The binder covers a greasy stretch near the N-terminus of its target, a bacterial GH16 domain-containing protein, along with the face of a neighbouring sheet. It is a 93-residue minibinder of helices and strands. Every structure and binding outcome here comes from prediction, and none has been measured.

Target sequence: MRAFYLLILFTWATSPVFAQHKPDTLFYESFDNPTLNRAKWNVEVTGVNAHTVNNEQQAYVDSTATLIFKNGLLDIKPIYQQGFTIKGGRKYDFISGRINTRQKFEFTYGTASARIKMAAGAGLWPAFWALGEGKWPDCGEIDMMENVGDSSWVSHALHGPGYFGNTPLAHRSFFPKGIDVTQWHIYSVNWTKDSLIFCVDGTVTYTVTREMVEKYGRWAYDNPKFIILNYALGGGYPQGVNKVQSPYPGLPQSTVDKIKAGKADYLVDWVLVTRD

Starting binder: KKLLFMPIDKGAKALYSLYKENPEAFEEFVKKFGFEGLTLDDLDKVFESDFSDEKFFKLLNDYHQKSGNEDVSIFYDIASNTIIFILSDSFFE

A model of the two together, with the target as the first chain:
């Protein structure tokens, strides 16, 4: 039976439907392994190799409770853990996950893509993005996908010198009726020396050219970038959208209840980087 | 998970030729990859003057979604004009 399936596999791989010419695969993370591949990924730990930004309400931890590898998926799962104390003594009521490929996989130009399904809830801030080495924002930032709790859209953005924080190089992409972030989607960016083209499910959603960027500042997209996946909670961006101030800025009680119920998963099926 | 690559221009023509020249292999392909019900009329649209690569991907994706096939996912990489097939472990059972 296995020998028969191996023969079938070789038949399909040689079918004329499939290419002998294909884009180079620079990076492929399938999440098929039940543990994190530490040769590809660093884990960020708040108070050790990371610090809180954007008034976010979580501490990042290296834990199988928040970084779950099951059924060929990464599940970044926030947890309500009141009074969680980081190294250095600061307290958080939430823990979550953040991983990156810094100094293990960095690329300049190409197409970065990920297949993602996320929970809906105001203040849930899942992200798929890329960042350069060095001082922010001079190092350059590419946000392939961010959401802050409105299930009807995702955002794309660039941050660099002269265009950062509340950057003018940002776009919200809205789903058609009956479709939202809680279904599986593929988010991607095609990065060349002259442009960044963002897509959702193979459809172009936002195009940024070098000329557009240079109206605001230096083009910061000629240096290597590493990939980041994280699940932030609340903070300044969600607060600006949902207007929740307390007890958790940007994180309403309805979403806290969803986290407590274990229903706030950020699922990643795979991450792929290709180049022509 | 394993990857296969179908450049739209070559893959569309190859799939059309498969339908015409080896219907048994075509039926095995559509069943295995989640395109059951794909017809010659659908494939003939590949050669119409108003057909586009995005329309070809949409055609395949519509059949794939209706199939409910969970062994394969498909992604259109617009930069390379290539449909990328991601095959789960269950595809090989």
């Amino acid at each position: 039976m296995r020998a028969f399936y191996l023969l079938i596999l070789f038949t399909w791989a040689t079918s004329p439907v499939f290419a002998q010419h294909k884009p180079d695969t620079l990076f492929y993370e399938s999440f098929d392994n039940p543990t994190l591949n530490r040769a590809k990924w660093n884990v960020e730990v708040t108070g050790v190799n990371a610090h809180t930004v954007n008034n976010e309400q979580q501490a990042y931890v290296d834990s199988t409770a928040t970084l779950i590898f099951k059924n060929g998926l990464l599940d970044i799962k926030p947890i309500y853990q009141q009074g969680f104390t980081i190294k250095g003594g600061r307290k958080y009521d939430f823990i979550s996950g953040r991983i990156n490929t810094r100094q293990k996989f960095e690329f300049t130009y190409g197409t970065a893509s990920a297949r993602i399904k996320m929970a809906a809830g105001a203040g849930l801030w899942p992200a798929f993005w890329a960042l350069g080495e060095g001082k922010w924002p001079d190092c350059g930032e590419i946000d392939m996908m961010e959401n802050v709790g409105d299930s009807s859209w995702v955002s794309h953005a660039l941050h660099g010198p002269g265009y950062f924080g509340n950057t003018p190089l940002a776009h919200r992409s809205f789903f058609p009726k009956g479709i939202d972030v809680t279904q599986w989607h593929i988010y991607s960016v095609n990065w060349t020396k002259d442009s960044l083209i963002f897509c959702v499910d193979g459809t172009v959603t936002y195009t940024v050219t070098r000329e557009m960027v240079e109206k605001y500042g230096r083009w910061a997209y000629d240096n290597p970038k590493f990939i980041i996946l994280n699940y932030a909670l609340g903070g300044g961006y969600p607060q600006g959208v949902n207007k929740v101030q307390s007890p958790y800025p940007g994180l309403p009680q309805s979403t806290v209840d969803k986290i407590k119920a274990g229903k706030a998963d950020y699922l990643v099926d795979w991450v792929l980087v290709t180049r022509d | 998970k394993k990857l296969l690559f179908m450049p739209i221009d070559k893959g569309a023509k190859a799939l059309y030729s498969l339908y015409k020249e080896n219907p048994e292999a075509f039926e095995e392909f559509v069943k295995k990859f989640g395109f059951e019900g794909l017809t010659l009329d659908d494939l003939d649209k590949v050669f119409e003057s108003d057909f586009s690569d995005e329309k070809f991907f949409k055609l395949l994706n519509d059949y794939h979604q209706k199939s409910g096939n969970e062994d394969v996912s498909i992604f259109y990489d617009i930069a390379s004009n290539t449909i990328i097939f991601i095959l789960s472990d269950s595809f090989f059972e």

Each variant is made from the best design so far, called the template, and compared with it.

The binder's Asp77, on strand 2, rests against target Thr111. Can you assess whether D77V damages binding? It doesn't; predicted binding is about the same, and the template stays. Val77 still meets Thr111, which suggests that this contact needs no negative charge.

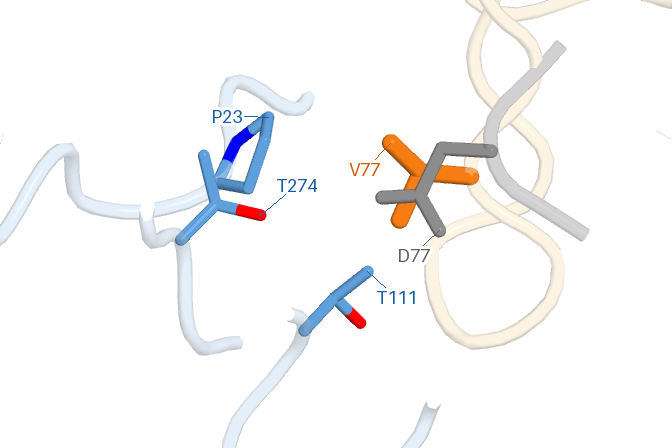
D77V near target Pro23, Thr111 and Thr274, with the old side chain gray, the new one orange and target residues blue. These views use one predicted model apiece and draw its polar contacts as dashes; a bond that most other predictions lack is treated as absent in the text.

The binder's Tyr63, on helix 4, has no lasting target contact, while Phe75, on strand 2, lies across target Ser113, Ile186, Ser188 and Trp270. Would a variant with Y63K and F75L outcompete the template? Plausibly not; they look evenly matched in prediction, and neither swap is kept. Leu75 retains only Trp270, but helix 4 gains contacts with target Asp201 and Gly202, perhaps offsetting the lost ring.

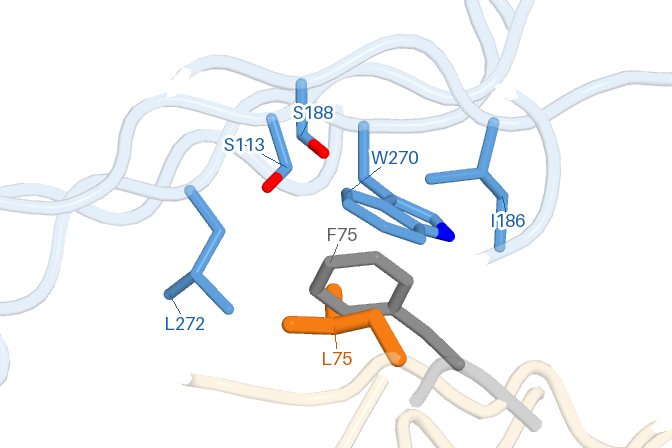
F75L with target Ser113, Ile186, Ser188, Trp270 and Leu272.

The binder's Lys58 and Gln65 sit on helix 4, neither steadily touching the target. What is your best estimate: do K58Q and Q65R strengthen, weaken or preserve binding? They strengthen it, by this prediction, and the variant becomes the template. Gln58 hydrogen-bonds to target Thr203, and Arg65 forms a salt bridge with target Asp201. Either or both may help by tying the helix to this polar patch.

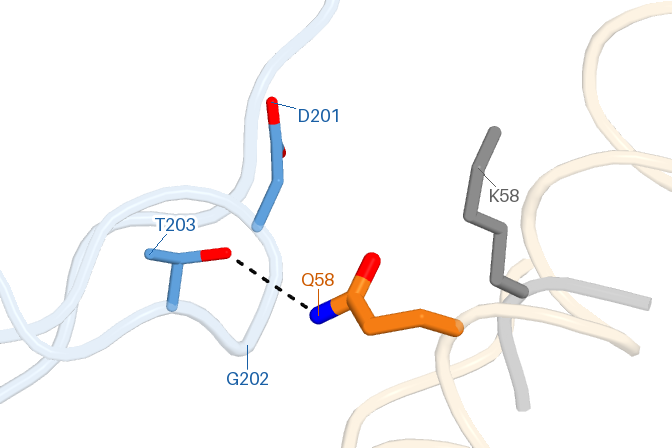
K58Q beside target Asp201, Gly202 and Thr203.

The binder's Lys32, on helix 2, leans on target Trp12, and its loop residue Ala79 grazes target Thr111, Asn190 and Asp276. Are K32Y and A79N a gain-of-affinity pair? No, predicted affinity is essentially unchanged, so the template stands. Tyr32 meets target Ile8 instead of Trp12, and Asn79 settles against Asn190, apparently an even trade.

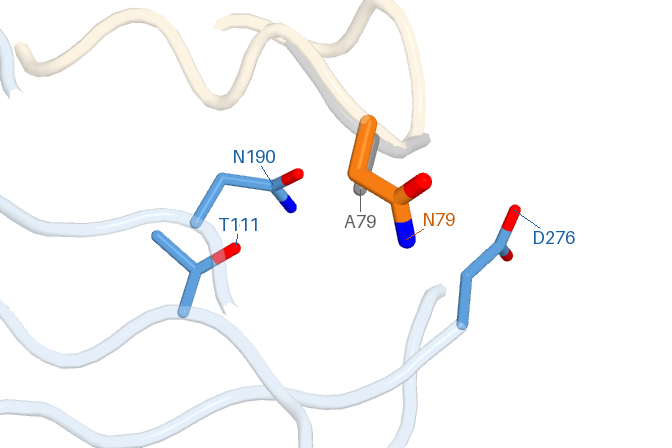
A79N among target Thr111, Asn190 and Asp276.

On the template's strand 2, Ser73 touches target Arg115 and hydrogen-bonds to Trp270, while binder Asp77 now hydrogen-bonds to target Thr111 and Thr274. Briefly: S73A with D77S, and binding? The pair greatly impairs predicted binding and is dropped. The binder can no longer be placed reliably on the target. Lost hydrogen bonds are a possible cause; the earlier tolerance of valine at position 77 casts suspicion on S73A, but does not isolate it.

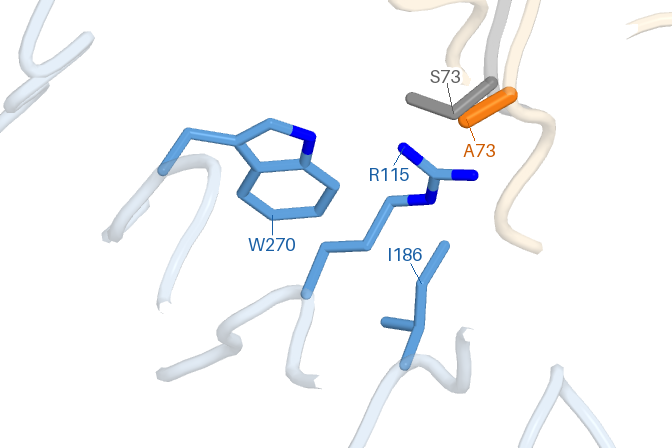
S73A with target Arg115, Ile186 and Trp270.

The binder's Phe5, on strand 1, shares a backbone hydrogen bond with target Ala19 and lies against Lys22 and Pro23; binder Arg65 pairs with target Asp201. Do F5Y and R65Q make this a weaker binder? Yes, weaker in prediction, and both are discarded. Tyr5 keeps the old contacts and adds a hydrogen bond to target Thr25, whereas Gln65 loses the salt bridge. That loss seems the likelier cause, though the new hydroxyl could carry its own cost.

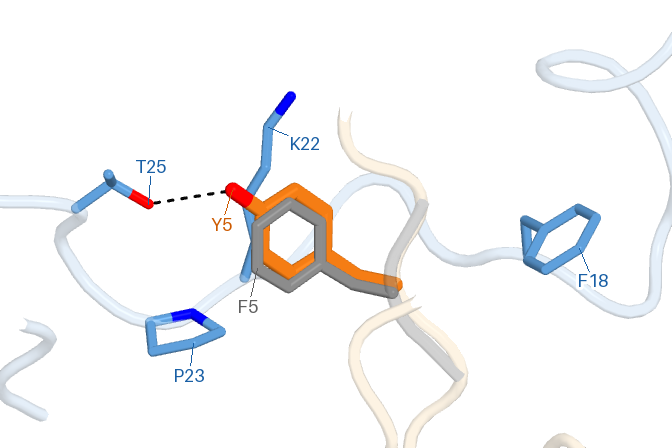
F5Y near target Phe18, Lys22, Pro23 and Thr25.

In the binder loop after strand 2, Ala79 skims target Thr111, Asn190 and Asp276, and its neighbour Ser80 sits against target Pro23 and Asp276. Can you judge whether A79R with S80V damages binding? It does; predicted binding suffers, and the template stays. Arg79 only brushes target Asn190, Trp191 and Thr192, Val80 keeps serine's partners, and binder Ile78 loses target Ile197. The added bulk may unsettle the loop.

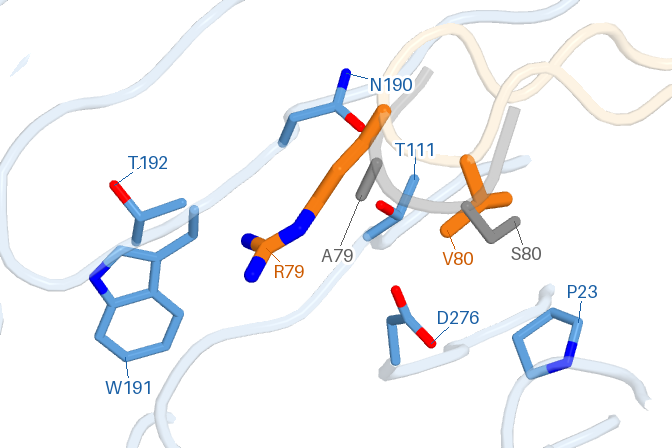
A79R and S80V with target Pro23, Thr111, Asn190, Trp191, Thr192 and Asp276.

The binder's Phe85, on strand 3, presses against target Phe18. Would the F85V variant outcompete the template? No, it is predicted to lose, and Phe85 stays. Valine hardly reaches Phe18. Since this swap comes alone, it suggests that the position needs reach as well as hydrophobicity.

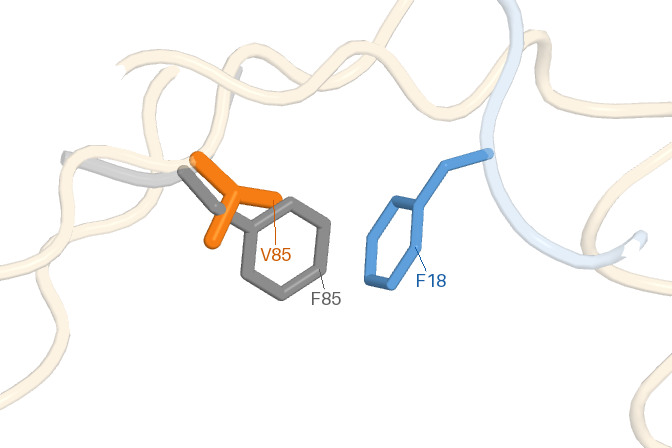
F85V beside target Phe18.

The binder's Arg65 bridges to target Asp201, while its terminal Glu93 has no regular partner. Would you estimate that R65K and E93I strengthen, weaken or preserve binding? They weaken it, by this prediction, and are set aside. Ile93 reaches target Tyr5, but Lys65 fails to hold Asp201 despite its positive charge. Arginine's longer reach and forked tip may matter, in line with the R65Q variant, although neither swap comes alone.

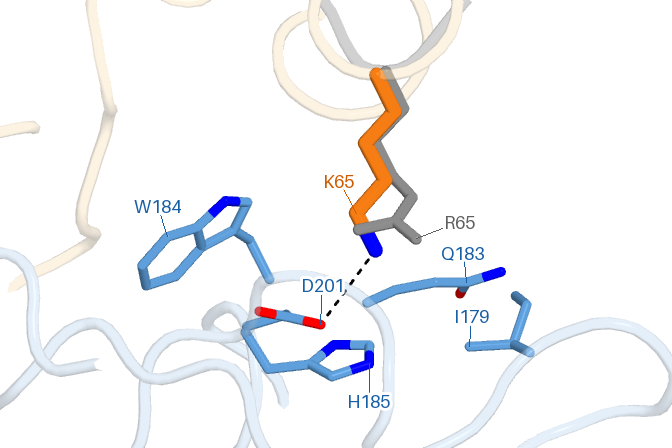
R65K near target Gln183, Trp184, His185 and Asp201.

The binder's Pro7, on strand 1, contacts target Ala19. Is P7D a gain-of-affinity swap? Yes, predicted affinity improves, and this becomes the template. Asp7 scarcely touches Ala19, and the contacts do not explain the gain. One possibility is that the strand benefits from losing proline, which restricts the backbone and lacks an amide hydrogen.

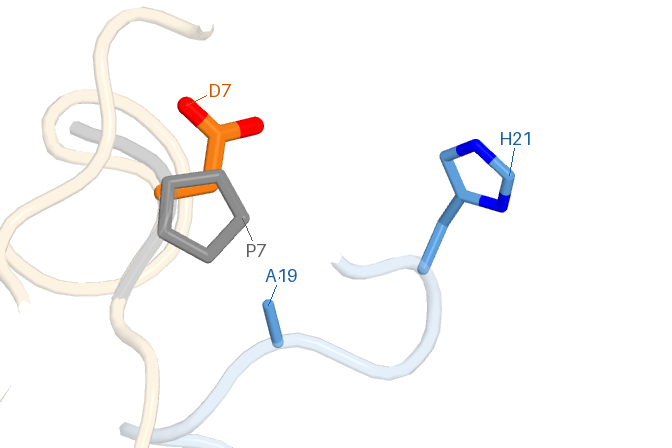
P7D with target Ala19 and His21.

The binder's Leu3, on strand 1, lies against target Tyr28, and its Ser80 against target Pro23 and Asp276. In brief: L3E with S80T, and binding? Predicted binding is severely impaired, and the template is retained. No dependable arrangement of the complex emerges. A carboxylate may be a poor replacement for leucine against an aromatic ring, and threonine's branch may crowd the loop; the effects cannot be separated.

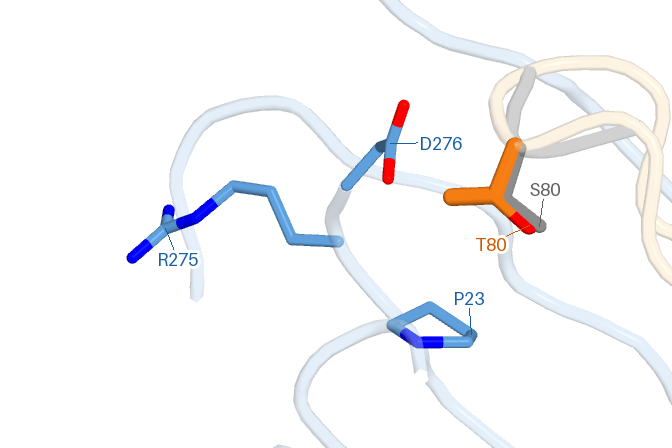
S80T, with the variant laid onto the earlier design's pose, near target Pro23, Arg275 and Asp276.

The binder's Lys10, on helix 1, just brushes target Pro16, and its Ala25, on helix 2, has no steady partner. Do K10E and A25K make this a weaker binder? No, a stronger one in prediction, and both are carried forward. Neither new side chain holds a target contact, so the reason is unclear. Elsewhere, binder Lys1 gains a backbone hydrogen bond to target Tyr28, and binder Lys2 and Leu4 meet target Leu9, hinting at an indirect effect.

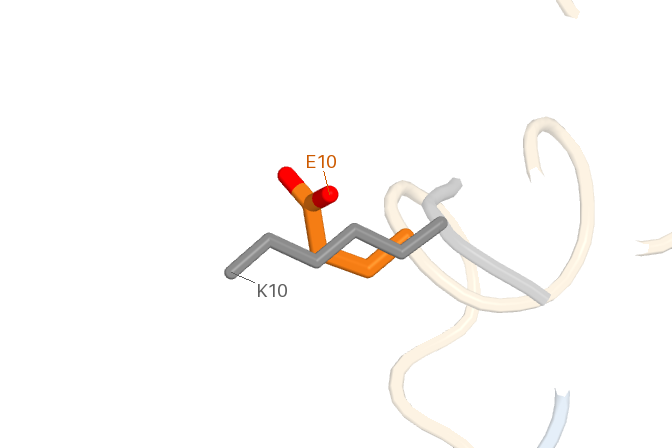
K10E, with no target residue close enough to draw.

The binder's Asn81, on strand 3, makes no lasting contact, while its loop residue Phe91 rests on target Trp12. Can you assess whether N81G with F91V damages binding? It doesn't; predicted binding improves, giving a new template. Neither new residue engages the target, but binder Leu18 now reaches Trp12, and binder Lys25 lies against target Phe10 and Trp12. Removing the bulky ring may let this target segment settle against the helices, though Gly81 could also contribute.

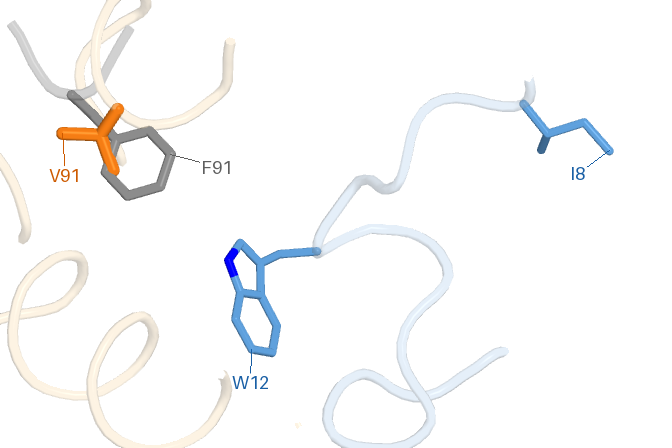
F91V near target Ile8 and Trp12.

The binder's Lys1 forms salt bridges with target Asp32 and Asp269 and hydrogen-bonds to the target backbone at Ser30, Gly72 and Asp269. Would the K1H variant outcompete the template? No, it is predicted to lose by a wide margin, so Lys1 stays. His1 touches target Tyr28 and Ser30 and hydrogen-bonds to Asp32, but the salt bridges disappear. Shorter and mostly neutral, histidine probably cannot replace lysine's ammonium group in this acidic site.

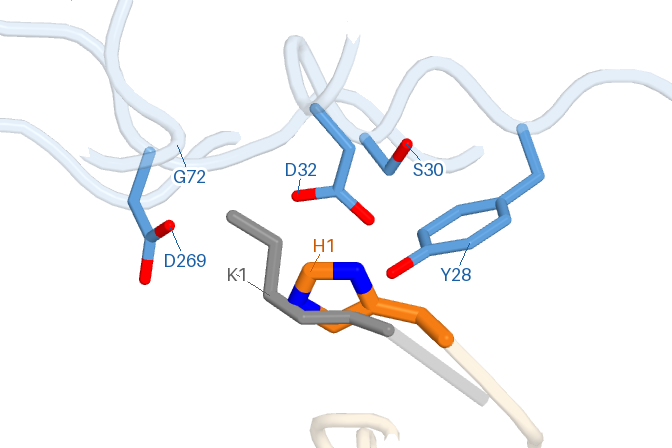
K1H among target Tyr28, Ser30, Asp32, Gly72 and Asp269.

The binder's Lys25 lies along target Phe10 and Trp12, and its Ser80 adjoins target Pro23 and Asp276. By your estimate, do K25F and S80Y strengthen, weaken or preserve binding? They weaken it, as computed, and are not kept. Phe25 only grazes Trp12; Tyr80 keeps serine's partners, but binder Ile78 loses target Asn190. A rigid ring may fit less well than flexible lysine, or a larger residue 80 may disturb the loop.

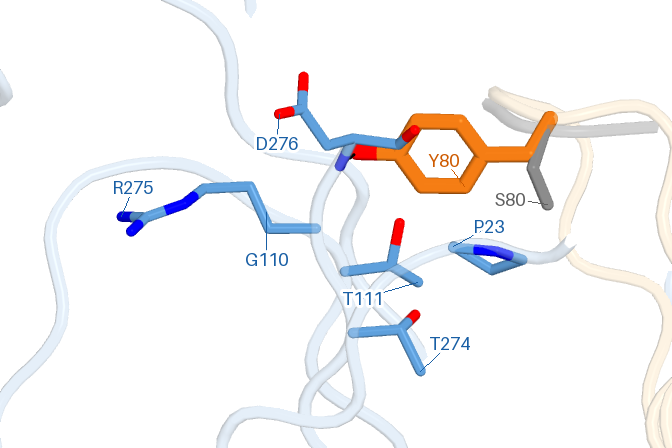
S80Y with target Pro23, Thr111, Thr274 and Asp276.

The binder's Tyr76, on strand 2, covers target Gly202, while its Lys25 still meets target Phe10 and Trp12. Are K25I and Y76E a gain-of-affinity pair? No, they sharply reduce predicted affinity, and the template holds. Ile25 retains only Trp12, and Glu76 hardly reaches Gly202. Binder Leu18 loses Trp12, binder Glu28 its hydrogen bond to that residue, and binder Ile78 its contact with target Cys199. Both patches seem to loosen, so either swap could be responsible.

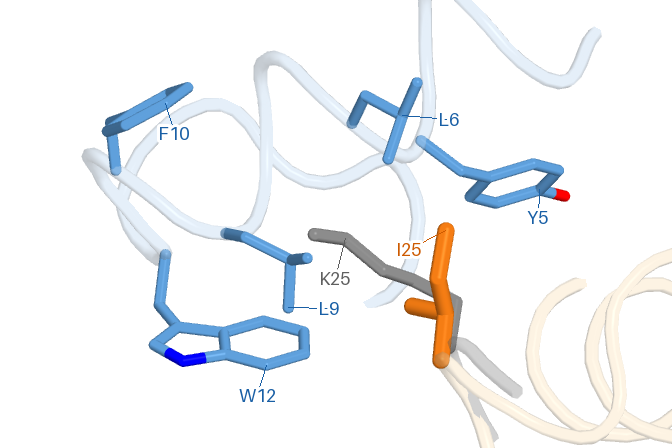
K25I near target Tyr5, Leu6, Leu9, Phe10 and Trp12.

The binder's Leu3 still rests on target Tyr28. Briefly: L3R and binding? The swap impairs predicted binding and is dropped. Arg3 keeps Tyr28 and adds contact with target Thr25, including a hydrogen bond. These gains may not repay the cost of partly burying a charge, a reading that also fits the variant containing L3E.

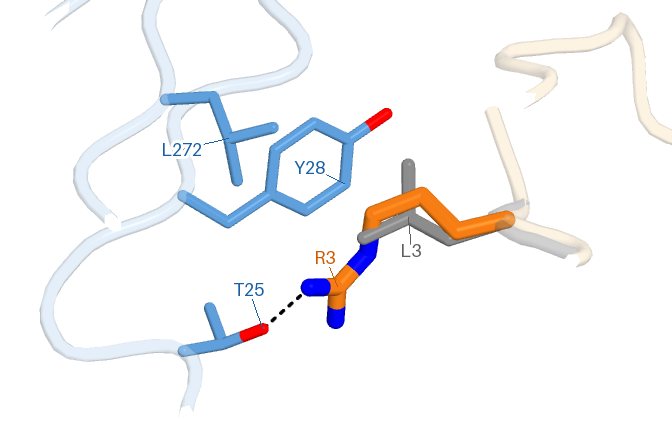
L3R with target Thr25, Tyr28 and Leu272.

The best design overall carries P7D, K10E, A25K, K58Q, Q65R, N81G and F91V. It is predicted to bind far better than the starting binder, and its interface is modelled with confidence.

Final binder: KKLLFMDIDEGAKALYSLYKENPEKFEEFVKKFGFEGLTLDDLDKVFESDFSDEKFFQLLNDYHRKSGNEDVSIFYDIASGTIIFILSDSVFE

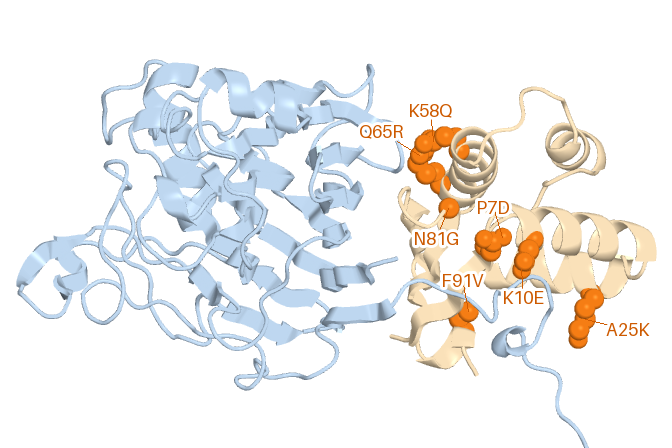
The final complex, with the target pale blue, the binder pale orange and side chains that differ from the start as orange spheres.

Against this target, the predictions favor a binder with lysine at position 1, between target Asp32 and Asp269, a nonpolar leucine at 3 against target Tyr28, and a large hydrophobic side chain at 85 that reaches target Phe18. Single swaps support each of these, as they do aspartate over proline at 7. The target's greasy stretch from Phe10 to Phe18 is also covered by binder Leu4, Leu18, Phe29 and Phe33, none of them varied, and by the flexible chain of Lys25.

Paired swaps give less certain guidance. They favor binder Ser73 hydrogen-bonding to target Trp270, an aromatic residue at 76 over target Gly202, small residues at 79 and 80, and valine at 91 together with glycine at 81. Near target Asp201 and Thr203 they favor binder Gln58 and Arg65, although the arginine's salt bridge is not a steady feature of the final model. The predictions argue against neutralizing the side chain at 1, charging position 3 or shortening position 85, and more tentatively against enlarging position 80 or placing an acid at 76.